# Lab notebook: an antibody Fv against the flagellar protein FliT

The binder covers a mostly helical face of FliT from *Chitinimonas taiwanensis*, where greasy side chains lie among acidic and amide ones. FliT proteins are known as chaperones in flagellar assembly. The binder is an antibody Fv with a heavy chain (HC) and a light chain (LC). Everything here, structures and outcomes alike, is computed from modelled interfaces; nothing has been measured.

Target, FliT: MAYRDLLLSTQELQTLARQEEWDALLEALPRQQAAQQAIEAAAPNLQQMPAEQREVLVDLLQQVEAANKETMTRIAAWRAEVATILDEIDSTRANAQRLHRAYGA

Starting design, HC then LC: VH: EVKLEESGGGLVQPGGSMKLSCATSGFNFGPRPLDWVRQSPEKGLEWVAEIFGVLLSHATYYAESVKGRFTISRDDSKRRVYLQMNTLRAEDTGIYYCTGFDSDTFSFRYWGQGTLVTVSA VL: DVVMTQTPLSLPVSLGNQASISCRSSQSVLGSNGKNYLHWYLQKPGQSPKLLIYKASNRASGVPDRFSGSGSGTDFTLKISRVEAEDLGVYFCSQNRYFPTTFGSGTKLEIK

Computed backbone of the complex, before any changes:
Amino acid sequence: MAYRDLLLSTQELQTLARQEEWDALLEALPRQQAAQQAIEAAAPNLQQMPAEQREVLVDLLQQVEAANKETMTRIAAWRAEVATILDEIDSTRANAQRLHRAYGA
Amino acid sequence: EVKLEESGGGLVQPGGSMKLSCATSGFNFGPRPLDWVRQSPEKGLEWVAEIFGVLLSHATYYAESVKGRFTISRDDSKRRVYLQMNTLRAEDTGIYYCTGFDSDTFSFRYWGQGTLVTVSA
Amino acid sequence: DVVMTQTPLSLPVSLGNQASISCRSSQSVLGSNGKNYLHWYLQKPGQSPKLLIYKASNRASGVPDRFSGSGSGTDFTLKISRVEAEDLGVYFCSQNRYFPTTFGSGTKLEIK
């Protein structure tokens, strides 16, 4: 149950990152966080699970990790783009302040 | 290409301590369970310990013969797994293998070369 | 724990002949999904074990088709149709349907 919620929420984030829907991605983060917290609270005893149940869980967690890795790569690229834009804004402000001091209003 | 390389084995007296290390590369480390398996002439191959990835809070599991004495841990940023062995006994003597669990085969698909641990007075 | 019993413990064979190794588990390793969680490893002299057969009958990548696995539940067999010198070593069966993972004592394949 909680593991499927984790997978679905993780795939939602991955889809939103692929679409560059960053506001929607930020709005979707709490669903993934809630699913992760539910797994931690449940703390299942894997030693009591036979292999057929453990295999399903292992496969699911690998899918989650792969999707998280892609999402984080895309977020890192977006963050770098934003940093470039912010540098351009800071340069524009510094240049405007420079011009203001030089020509004095 | 997957590589696992154990280190830290050697000679130790009964009651002593030793820490084994395993460096890994060439596979997706994060979600992968990692295990220690040992081999001795008397008992053959014997599973020792397993540690899961961060999504399962690095849950750890131990063979009854080593519970309370051995601690498995991992460092995801360095892609390393460790085995801290305390209160060593003669029956802990053997070759210790670091293994990578593979979900496609659901088995120990990747094995290191092993490191020899000798516990002798 | 699930006890894995291999027979024979030593198997002398002439090159080119067939070899057959038996593995029996104390509990069924057949999952409710129809898969047998029984694996075979080969340890060649001076090497670590290598996966040979997984889930009873599937050859691992790079394993020649002269190796075949069969069986279900509690009784399993590994066959080598034409033994070659590179096949010599110790064969281990292992189950991981139930925690903890357990191994057979091994079968040493050697030249007759």
């Amino acid at each position: 149950m909680a593991y499927r919620d984790l997978l679905l929420s993780t795939q939602e984030l991955q889809t939103l990152a692929r679409q560059e829907e960053w506001d929607a991605l930020l709005e979707a983060l709490p669903r993934q966080q809630a699913a992760q917290q539910a797994i931690e609270a449940a703390a299942p005893n894997l030693q009591q699970m036979p292999a057929e149940q453990r295999e399903v869980l292992v496969d699911l967690l690998q899918q989650v990790e792969a999707a998280n890795k892609e999402t984080m790569t895309r977020i890192a690229a977006w963050r770098a783009e934003v940093a470039t834009i912010l540098d351009e804004i800071d340069s524009t402000r510094a240049n405007a302040q420079r011009l203001h001091r030089a020509y004095g209003a | 290409e997957v590589k696992l390389e154990e280190s830290g084995g050697g000679l130790v007296q009964p009651g002593g301590s030793m820490k084994l290390s395993c460096a890994t590369s060439g596979f997706n480390f994060g979600p992968r369970p990692l295990d220690w398996v040992r081999q001795s002439p008397e008992k053959g191959l014997e599973w020792v310990a397993e540690i899961f990835g961060v999504l399962l809070s690095h849950a750890t599991y131990y063979a009854e013969s080593v519970k309370g004495r051995f601690t498995i841990s991992r460092d995801d940023s360095k892609r390393r797994v460790y085995l801290q062995m305390n209160t060593l006994r003669a029956e802990d003597t053997g070759i210790y293998y670091c293994t990578g669990f593979d979900s496609d085969t659901f088995s120990f698909r990747y094995w290191g070369q092993g490191t020899l641990v000798t516990v002798s007075a | 724990d699930v006890v894995m019993t291999q027979t024979p413990l030593s198997l002398p064979v002439s090159l080119g002949n067939q070899a057959s190794i038996s593995c029996r588990s104390s509990q069924s390793v057949l999952g409710s999904n129809g898969k047998n969680y029984l694996h075979w490893y080969l340890q060649k002299p001076g090497q670590s074990p290598k996966l040979l057969i997984y889930k009873a009958s599937n050859r691992a990548s790079g394993v020649p088709d002269r190796f075949s696995g069969s069986g279900s539940g509690t009784d399993f067999t590994l066959k080598i149709s034409r033994v070659e010198a590179e096949d010599l070593g110790v064969y281990f069966c292992s189950q991981n349907r139930y925690f903890p993972t357990t191994f057979g004592s091994g079968t040493k394949l050697e030249i007759k």

Residues are numbered sequentially along each chain shown. Those marked HC or LC belong to the binder; unmarked ones belong to FliT.

In the starting design, HC covers Leu46, Leu61 and Val64, with HC Pro31 against Glu65. LC gathers around Ala51, Glu52 and Glu55, where LC Lys35 and LC Lys55 both form salt bridges with Glu55. HC Phe106 lies between the two areas, against Ala51, Arg54 and Glu55.

## LC Y37T + LC F99S

LC Tyr37, in CDR-L1, packs against Ala51 and Glu52 and hydrogen-bonds to Glu55. LC Phe99, in CDR-L3, packs against Gln47. Both mutations give smaller, polar side chains.

Predicted binding is far weaker, and the running best stays. The model finds no reliable placement, so no new contacts can be read. Losing two aromatic rings at once is a likely reason, though the pair cannot be separated.

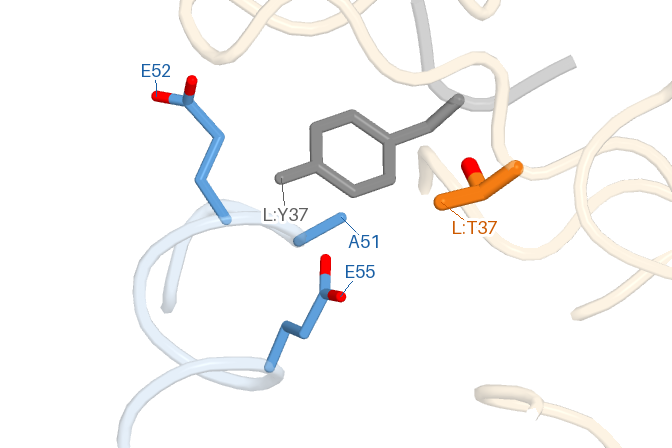
Close-up of LC Y37T near Ala51, Glu52 and Glu55, with the old side chain gray, the new one orange and FliT's residues blue. These views use one predicted model apiece and draw its polar contacts as dashes; the description keeps to bonds found in a majority of the models.

## HC L55W + HC F101L

HC Leu55, in CDR-H2, packs against Leu61 and Val64, and its backbone hydrogen-bonds to Gln36. HC Phe101, in CDR-H3, has no steady contact with FliT.

Predicted binding is stronger, and this design becomes the running best. HC Trp55 gives up the backbone bond but reaches Leu6 and Asn68 as well as Leu61 and Val64, and hydrogen-bonds to Glu65. HC Leu101 still touches nothing steadily. The larger ring system probably covers more of the greasy surface.

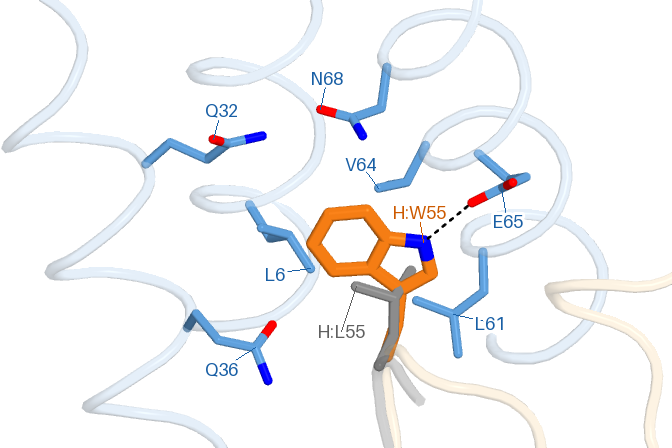
Close-up of HC L55W, with Leu6, Gln32, Gln36, Leu61, Val64, Glu65 and Asn68 of FliT.

## HC W55T + HC F106K + LC G31S + LC N33Y

HC Trp55 holds the contacts just described. HC Phe106, in CDR-H3, packs against Ala51, Arg54 and Glu55. In CDR-L1, LC Gly31 only grazes Glu52, while LC Asn33 packs against it.

A large predicted loss follows, and the design is dropped. The modelled complex is too uncertain to show what the new residues touch. Threonine is much smaller than tryptophan and probably leaves greasy surface uncovered, but four mutations share this result.

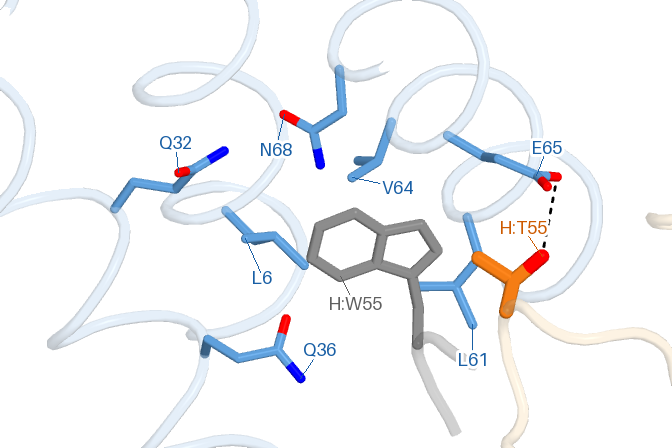
Close-up of HC W55T, with Leu6, Gln32, Gln36, Leu61, Val64, Glu65 and Asn68 of FliT.

## HC F52W

HC Phe52, in CDR-H2, packs against Leu46 alone. This mutation exchanges one aromatic side chain for a larger one.

Predicted affinity increases, and the design is carried forward. HC Trp52 keeps Leu46 and adds Leu57, Val58 and Leu61, while HC Leu56 lets go of Leu57. With no other mutation present, the predicted gain belongs to this one, plausibly through wider nonpolar contact.

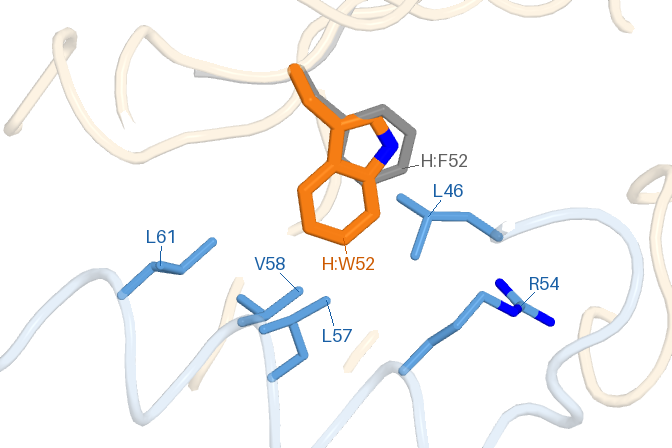
Close-up of HC F52W, with Leu46, Arg54, Leu57, Val58 and Leu61 of FliT.

## HC S103K + HC F106S + LC G31R + LC K35E

HC Ser103, in CDR-H3, hydrogen-bonds to Gln62. HC Phe106 packs against Ala51, Arg54 and Glu55. LC Gly31 lies loosely by Glu52, and LC Lys35 forms a salt bridge with Glu55.

The set is predicted to weaken binding greatly, so the running best is unchanged. No dependable pose emerges. LC K35E would set one negative charge near another, a likely contributor that cannot be isolated here.

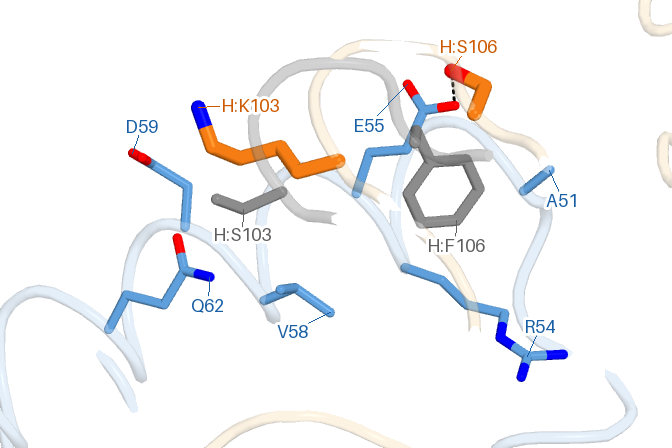
Close-up of HC S103K and HC F106S, with Ala51, Arg54, Glu55, Val58, Asp59 and Gln62 of FliT.

## HC W52F + LC R97Y

HC Trp52 spans Leu46, Leu57, Val58 and Leu61. LC Arg97, in CDR-L3, packs against Ala51, forms a salt bridge with Glu52, and makes backbone hydrogen bonds to Ala51 and Arg54.

Predicted binding is about the same, and the design is not adopted. HC Phe52 returns to Leu46 alone. LC Tyr97 packs against Ala51 and Glu52, hydrogen-bonds to Glu52 and keeps a backbone bond to Arg54. Since HC F52W alone brought a predicted gain, LC Tyr97 may be offsetting its reversal.

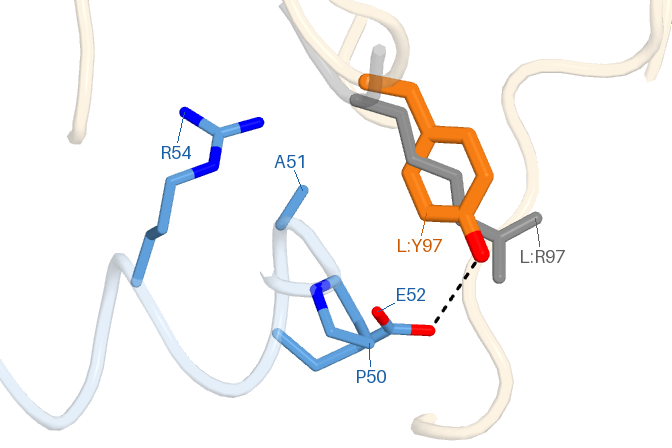
Close-up of LC R97Y, with Pro50, Ala51, Glu52 and Arg54 of FliT.

## HC P31H + LC G31N

HC Pro31, in CDR-H1, packs against Gln62 and Glu65. LC Gly31 sits at the edge of Glu52.

Predicted affinity barely moves, and the running best stays. HC His31 adds Leu61 to its old contacts, and LC Asn31 hydrogen-bonds to Glu52. Meanwhile LC Ser32 loses its own hydrogen bonds to Glu52, so one polar contact may simply replace another.

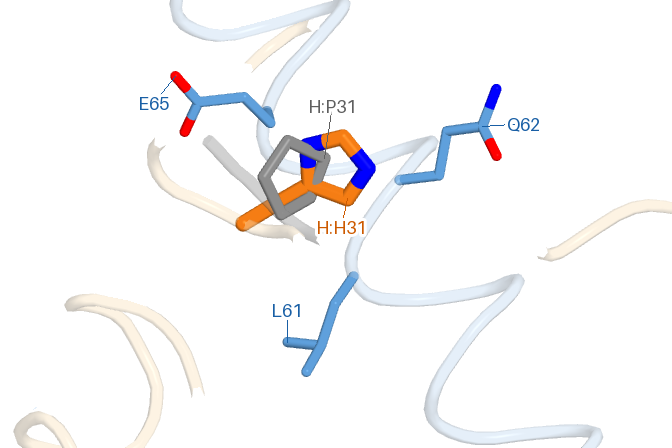
Close-up of HC P31H, with Leu61, Gln62 and Glu65 of FliT.

## HC G30V + HC F106L + LC G31R + LC F99I

HC Gly30, in CDR-H1, lies near Glu65 with little contact, as LC Gly31 does near Glu52. HC Phe106 packs against Ala51, Arg54 and Glu55, and LC Phe99 against Gln47.

Predicted binding is far weaker, and the design is set aside. Its placement is too unsure to give contacts. Two mutations replace aromatic rings with aliphatic chains; that may matter, but nothing here separates them from the rest.

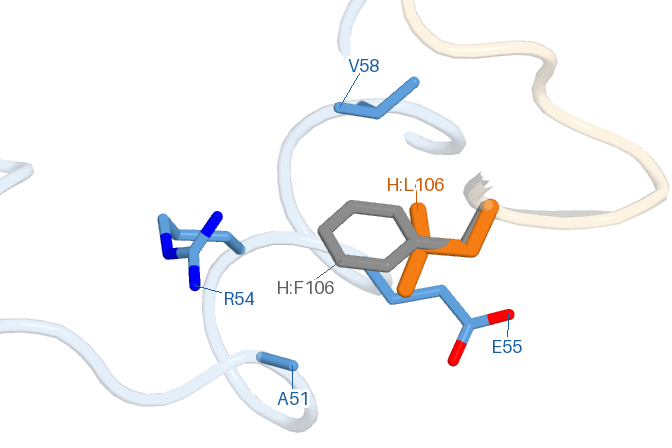
Close-up of HC F106L laid onto the earlier design's pose, with Ala51, Arg54, Glu55 and Val58 of FliT.

## HC P31Q + LC Y37R

HC Pro31 packs against Gln62 and Glu65. LC Tyr37 packs against Ala51, Glu52 and Glu55, and hydrogen-bonds to Glu55.

The model predicts a large loss, leaving the running best in place. HC Gln31 touches Leu61 and Glu65 but not Gln62. LC Arg37 gains a salt bridge with Glu55 and keeps Glu52, yet loses Ala51. HC Trp55 also loses its hydrogen bond to Glu65. A charge pair apparently does not make up for what is lost, including tyrosine's aromatic ring.

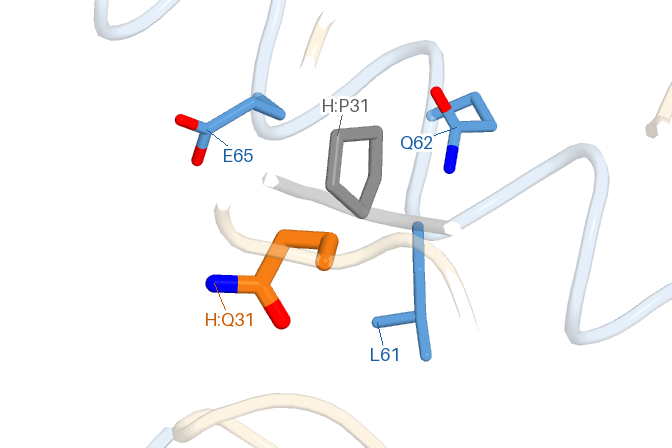
Close-up of HC P31Q, with Leu61, Gln62 and Glu65 of FliT.

## HC F106R + LC G31S + LC N33D + LC R97Y

HC Phe106 packs against Ala51, Arg54 and Glu55, and LC Asn33 against Glu52. LC Gly31 is only marginally in contact with Glu52. LC Arg97 has its salt bridge to Glu52 and its backbone bonds to Ala51 and Arg54.

Predicted affinity decreases sharply, and the design is rejected. Again the model cannot place the partners with confidence. LC N33D brings a negative charge towards Glu52, one plausible problem among four mutations.

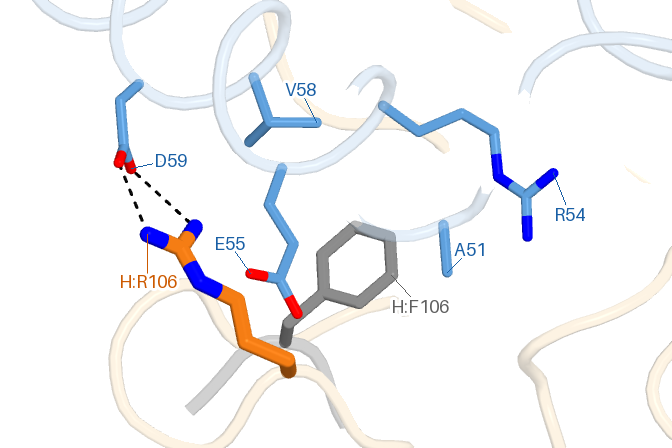
Close-up of HC F106R, with Ala51, Arg54, Glu55, Val58 and Asp59 of FliT.

## HC L56A + LC R97Y

HC Leu56, in CDR-H2, packs against Tyr3 and Leu61. LC Arg97 contacts Ala51, Glu52 and Arg54 as before.

The pair is predicted to strengthen binding and becomes the running best. HC Ala56 makes only slight contact with Tyr3, Leu46 and Leu61. LC Tyr97 packs against Ala51 and Glu52 and hydrogen-bonds to Glu52, without the backbone bonds. The contacts do not clearly explain the predicted gain, nor which mutation brings it.

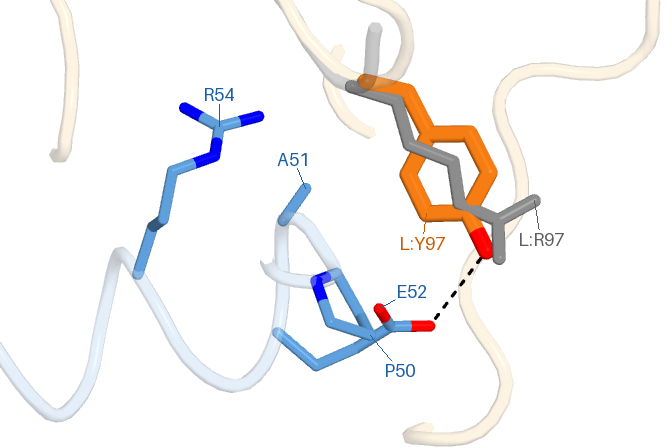
Close-up of LC R97Y, with Pro50, Ala51, Glu52 and Arg54 of FliT.

## HC L34F + HC F108L

HC Leu34, in CDR-H1, and HC Phe108, in CDR-H3, have no steady contact with FliT.

Predicted binding is essentially unchanged, and the mutations are not kept. Neither new side chain gains a steady contact, and HC Pro33 loses Val58. Positions away from the target would be expected to have little direct effect.

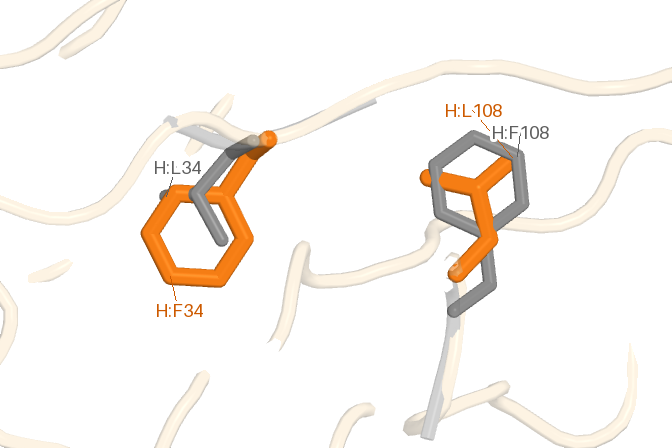
Close-up of HC L34F and HC F108L, with no FliT residue close enough to be drawn.

## HC F29L + HC G30V + HC H58Y + LC F99N

HC Phe29 and HC Gly30, in CDR-H1, and HC His58, in CDR-H2, make no steady contact. LC Phe99 packs against Gln47.

A predicted gain makes this the running best. HC Val30 now packs against Glu65. LC Asn99 still packs against Gln47, and its side chain hydrogen-bonds to that residue's backbone. HC Leu29 and HC Tyr58 remain without steady contacts. The added polar bond may help, but the credit is shared.

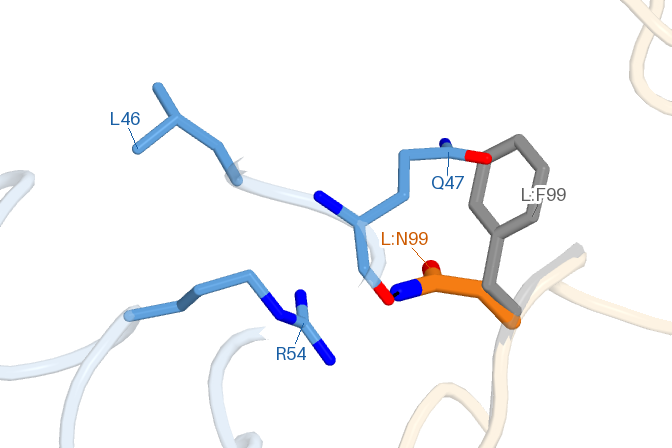
Close-up of LC F99N, with Leu46, Gln47 and Arg54 of FliT.

## HC P31L + HC S103L + LC Y37F + LC N99Q

HC Pro31 packs against Gln62 and Glu65. HC Ser103 touches Val58 and Asp59 and hydrogen-bonds to Gln62. LC Tyr37 hydrogen-bonds to Glu55 while packing against Ala51, Glu52 and Glu55. LC Asn99 has its bond to the backbone of Gln47.

Predicted binding is far weaker, so nothing is carried forward. HC Leu31 keeps its predecessor's contacts. HC Leu103, LC Phe37 and LC Gln99 still pack against FliT, but all three former hydrogen bonds are gone. That shared polar loss is the likeliest reason.

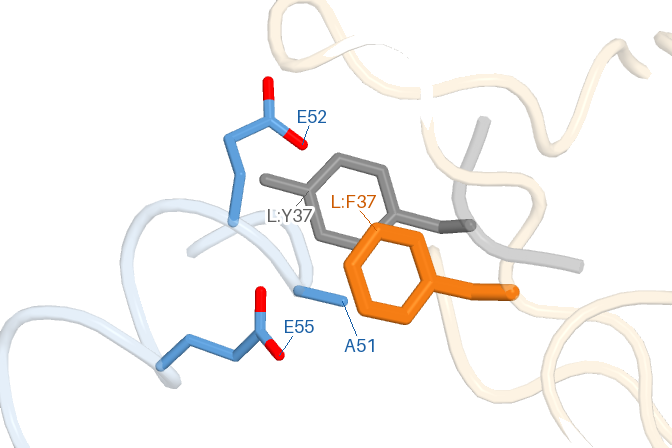
Close-up of LC Y37F, with Ala51, Glu52 and Glu55 of FliT.

## HC V30G + HC W52F + HC W55L + LC N99F

HC Val30 packs against Glu65. HC Trp52 covers Leu46, Leu57, Val58 and Leu61. HC Trp55 packs against Leu6, Val64, Glu65 and Asn68, with a hydrogen bond to Glu65. LC Asn99 packs against and bonds to Gln47.

This brings a large predicted loss, and the running best stands. HC Gly30 has no steady contact, and HC Phe52 keeps only Leu46. HC Leu55 holds Leu61, Val64 and a backbone bond to Gln36; LC Phe99 merely packs against Gln47. Reduced nonpolar coverage from losing both tryptophans probably contributes.

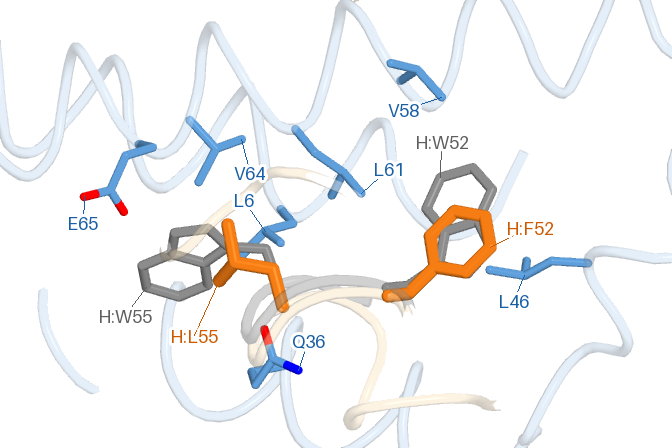
Close-up of HC W55L and HC W52F, with Leu6, Gln36, Leu46, Val58, Leu61, Val64 and Glu65 of FliT.

## HC R32N + HC E50M + HC A59P + LC Y97N

HC Arg32, in CDR-H1, packs against Gln62. In CDR-H2, HC Glu50 and HC Ala59 have only faint contact with Gln47 and Leu46. LC Tyr97 packs against Ala51 and Glu52 and hydrogen-bonds to Glu52.

Predicted affinity stays level, and the design is not adopted. HC Asn32 hydrogen-bonds to Gln62, HC Pro59 packs against Leu46, and HC Met50 changes little. LC Asn97 keeps only a backbone bond to Arg54. Gains on HC may balance losses on LC.

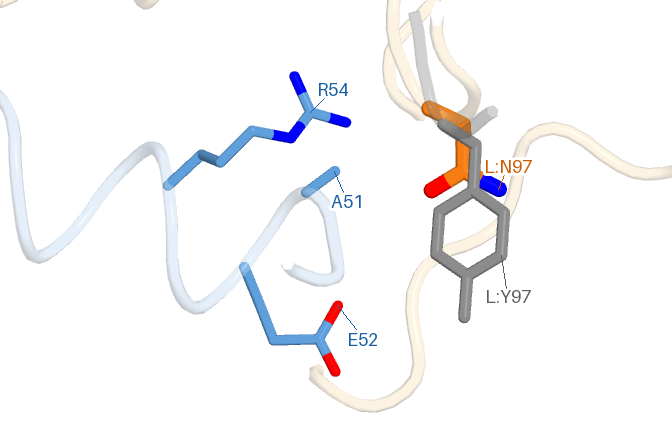
Close-up of LC Y97N, with Ala51, Glu52 and Arg54 of FliT.

## The overall best design

The best design is the one that introduced HC F29L + HC G30V + HC H58Y + LC F99N. It also carries HC F52W, HC L55W, HC L56A, HC F101L and LC R97Y. Its predicted binding is far stronger than the starting design's, and its modelled interface is confident.

Final design, HC then LC: VH: EVKLEESGGGLVQPGGSMKLSCATSGFNLVPRPLDWVRQSPEKGLEWVAEIWGVWASYATYYAESVKGRFTISRDDSKRRVYLQMNTLRAEDTGIYYCTGLDSDTFSFRYWGQGTLVTVSA VL: DVVMTQTPLSLPVSLGNQASISCRSSQSVLGSNGKNYLHWYLQKPGQSPKLLIYKASNRASGVPDRFSGSGSGTDFTLKISRVEAEDLGVYFCSQNYYNPTTFGSGTKLEIK

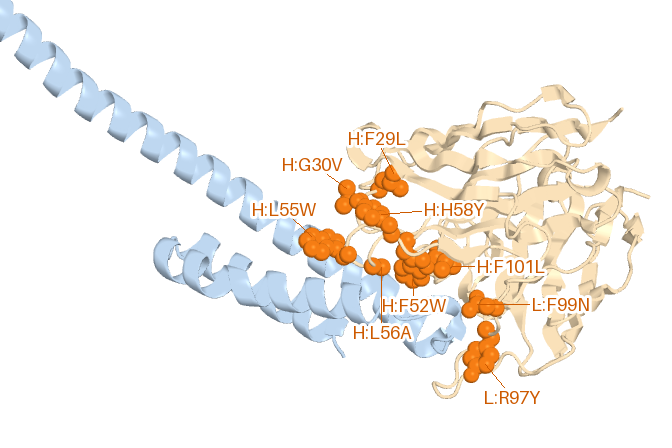
The whole final complex, with FliT pale blue, the binder pale orange and the side chains that differ from the start shown as orange spheres.

## What FliT wants from this binder

The predictions favor broad aromatic side chains from CDR-H2 over the greasy helical surface. Tryptophan at HC 52 has the clearest support, because it was tried alone. Tryptophan at HC 55 is also favored: it arrived with a mutation that touches nothing, and both sets that removed it fared far worse.

Around Ala51, Glu52 and Glu55, the predictions favor keeping LC Tyr37, which combines a ring with a hydrogen bond, and HC Phe106. Every set that replaced either one lost heavily, though always alongside other mutations. LC Lys35 suits acidic Glu55; LC Lys55 appears to do the same, but was never varied.

Small polar residues seem to suit HC 103, facing Gln62, and LC 99, facing Gln47. Asparagine at LC 99 came with a predicted gain, but never alone. LC 97 looks more tolerant, since tyrosine and asparagine both appear in sets that held level. Valine at HC 30 appears in both a winning and a losing set, so its value is unsettled.

What to avoid, on these predictions, is shrinking the two tryptophans, giving up hydrogen bonds for purely greasy contact, and pointing new negative charge at Glu52 or Glu55. The last warning rests on mixed sets and plain charge chemistry, so it deserves testing one mutation at a time.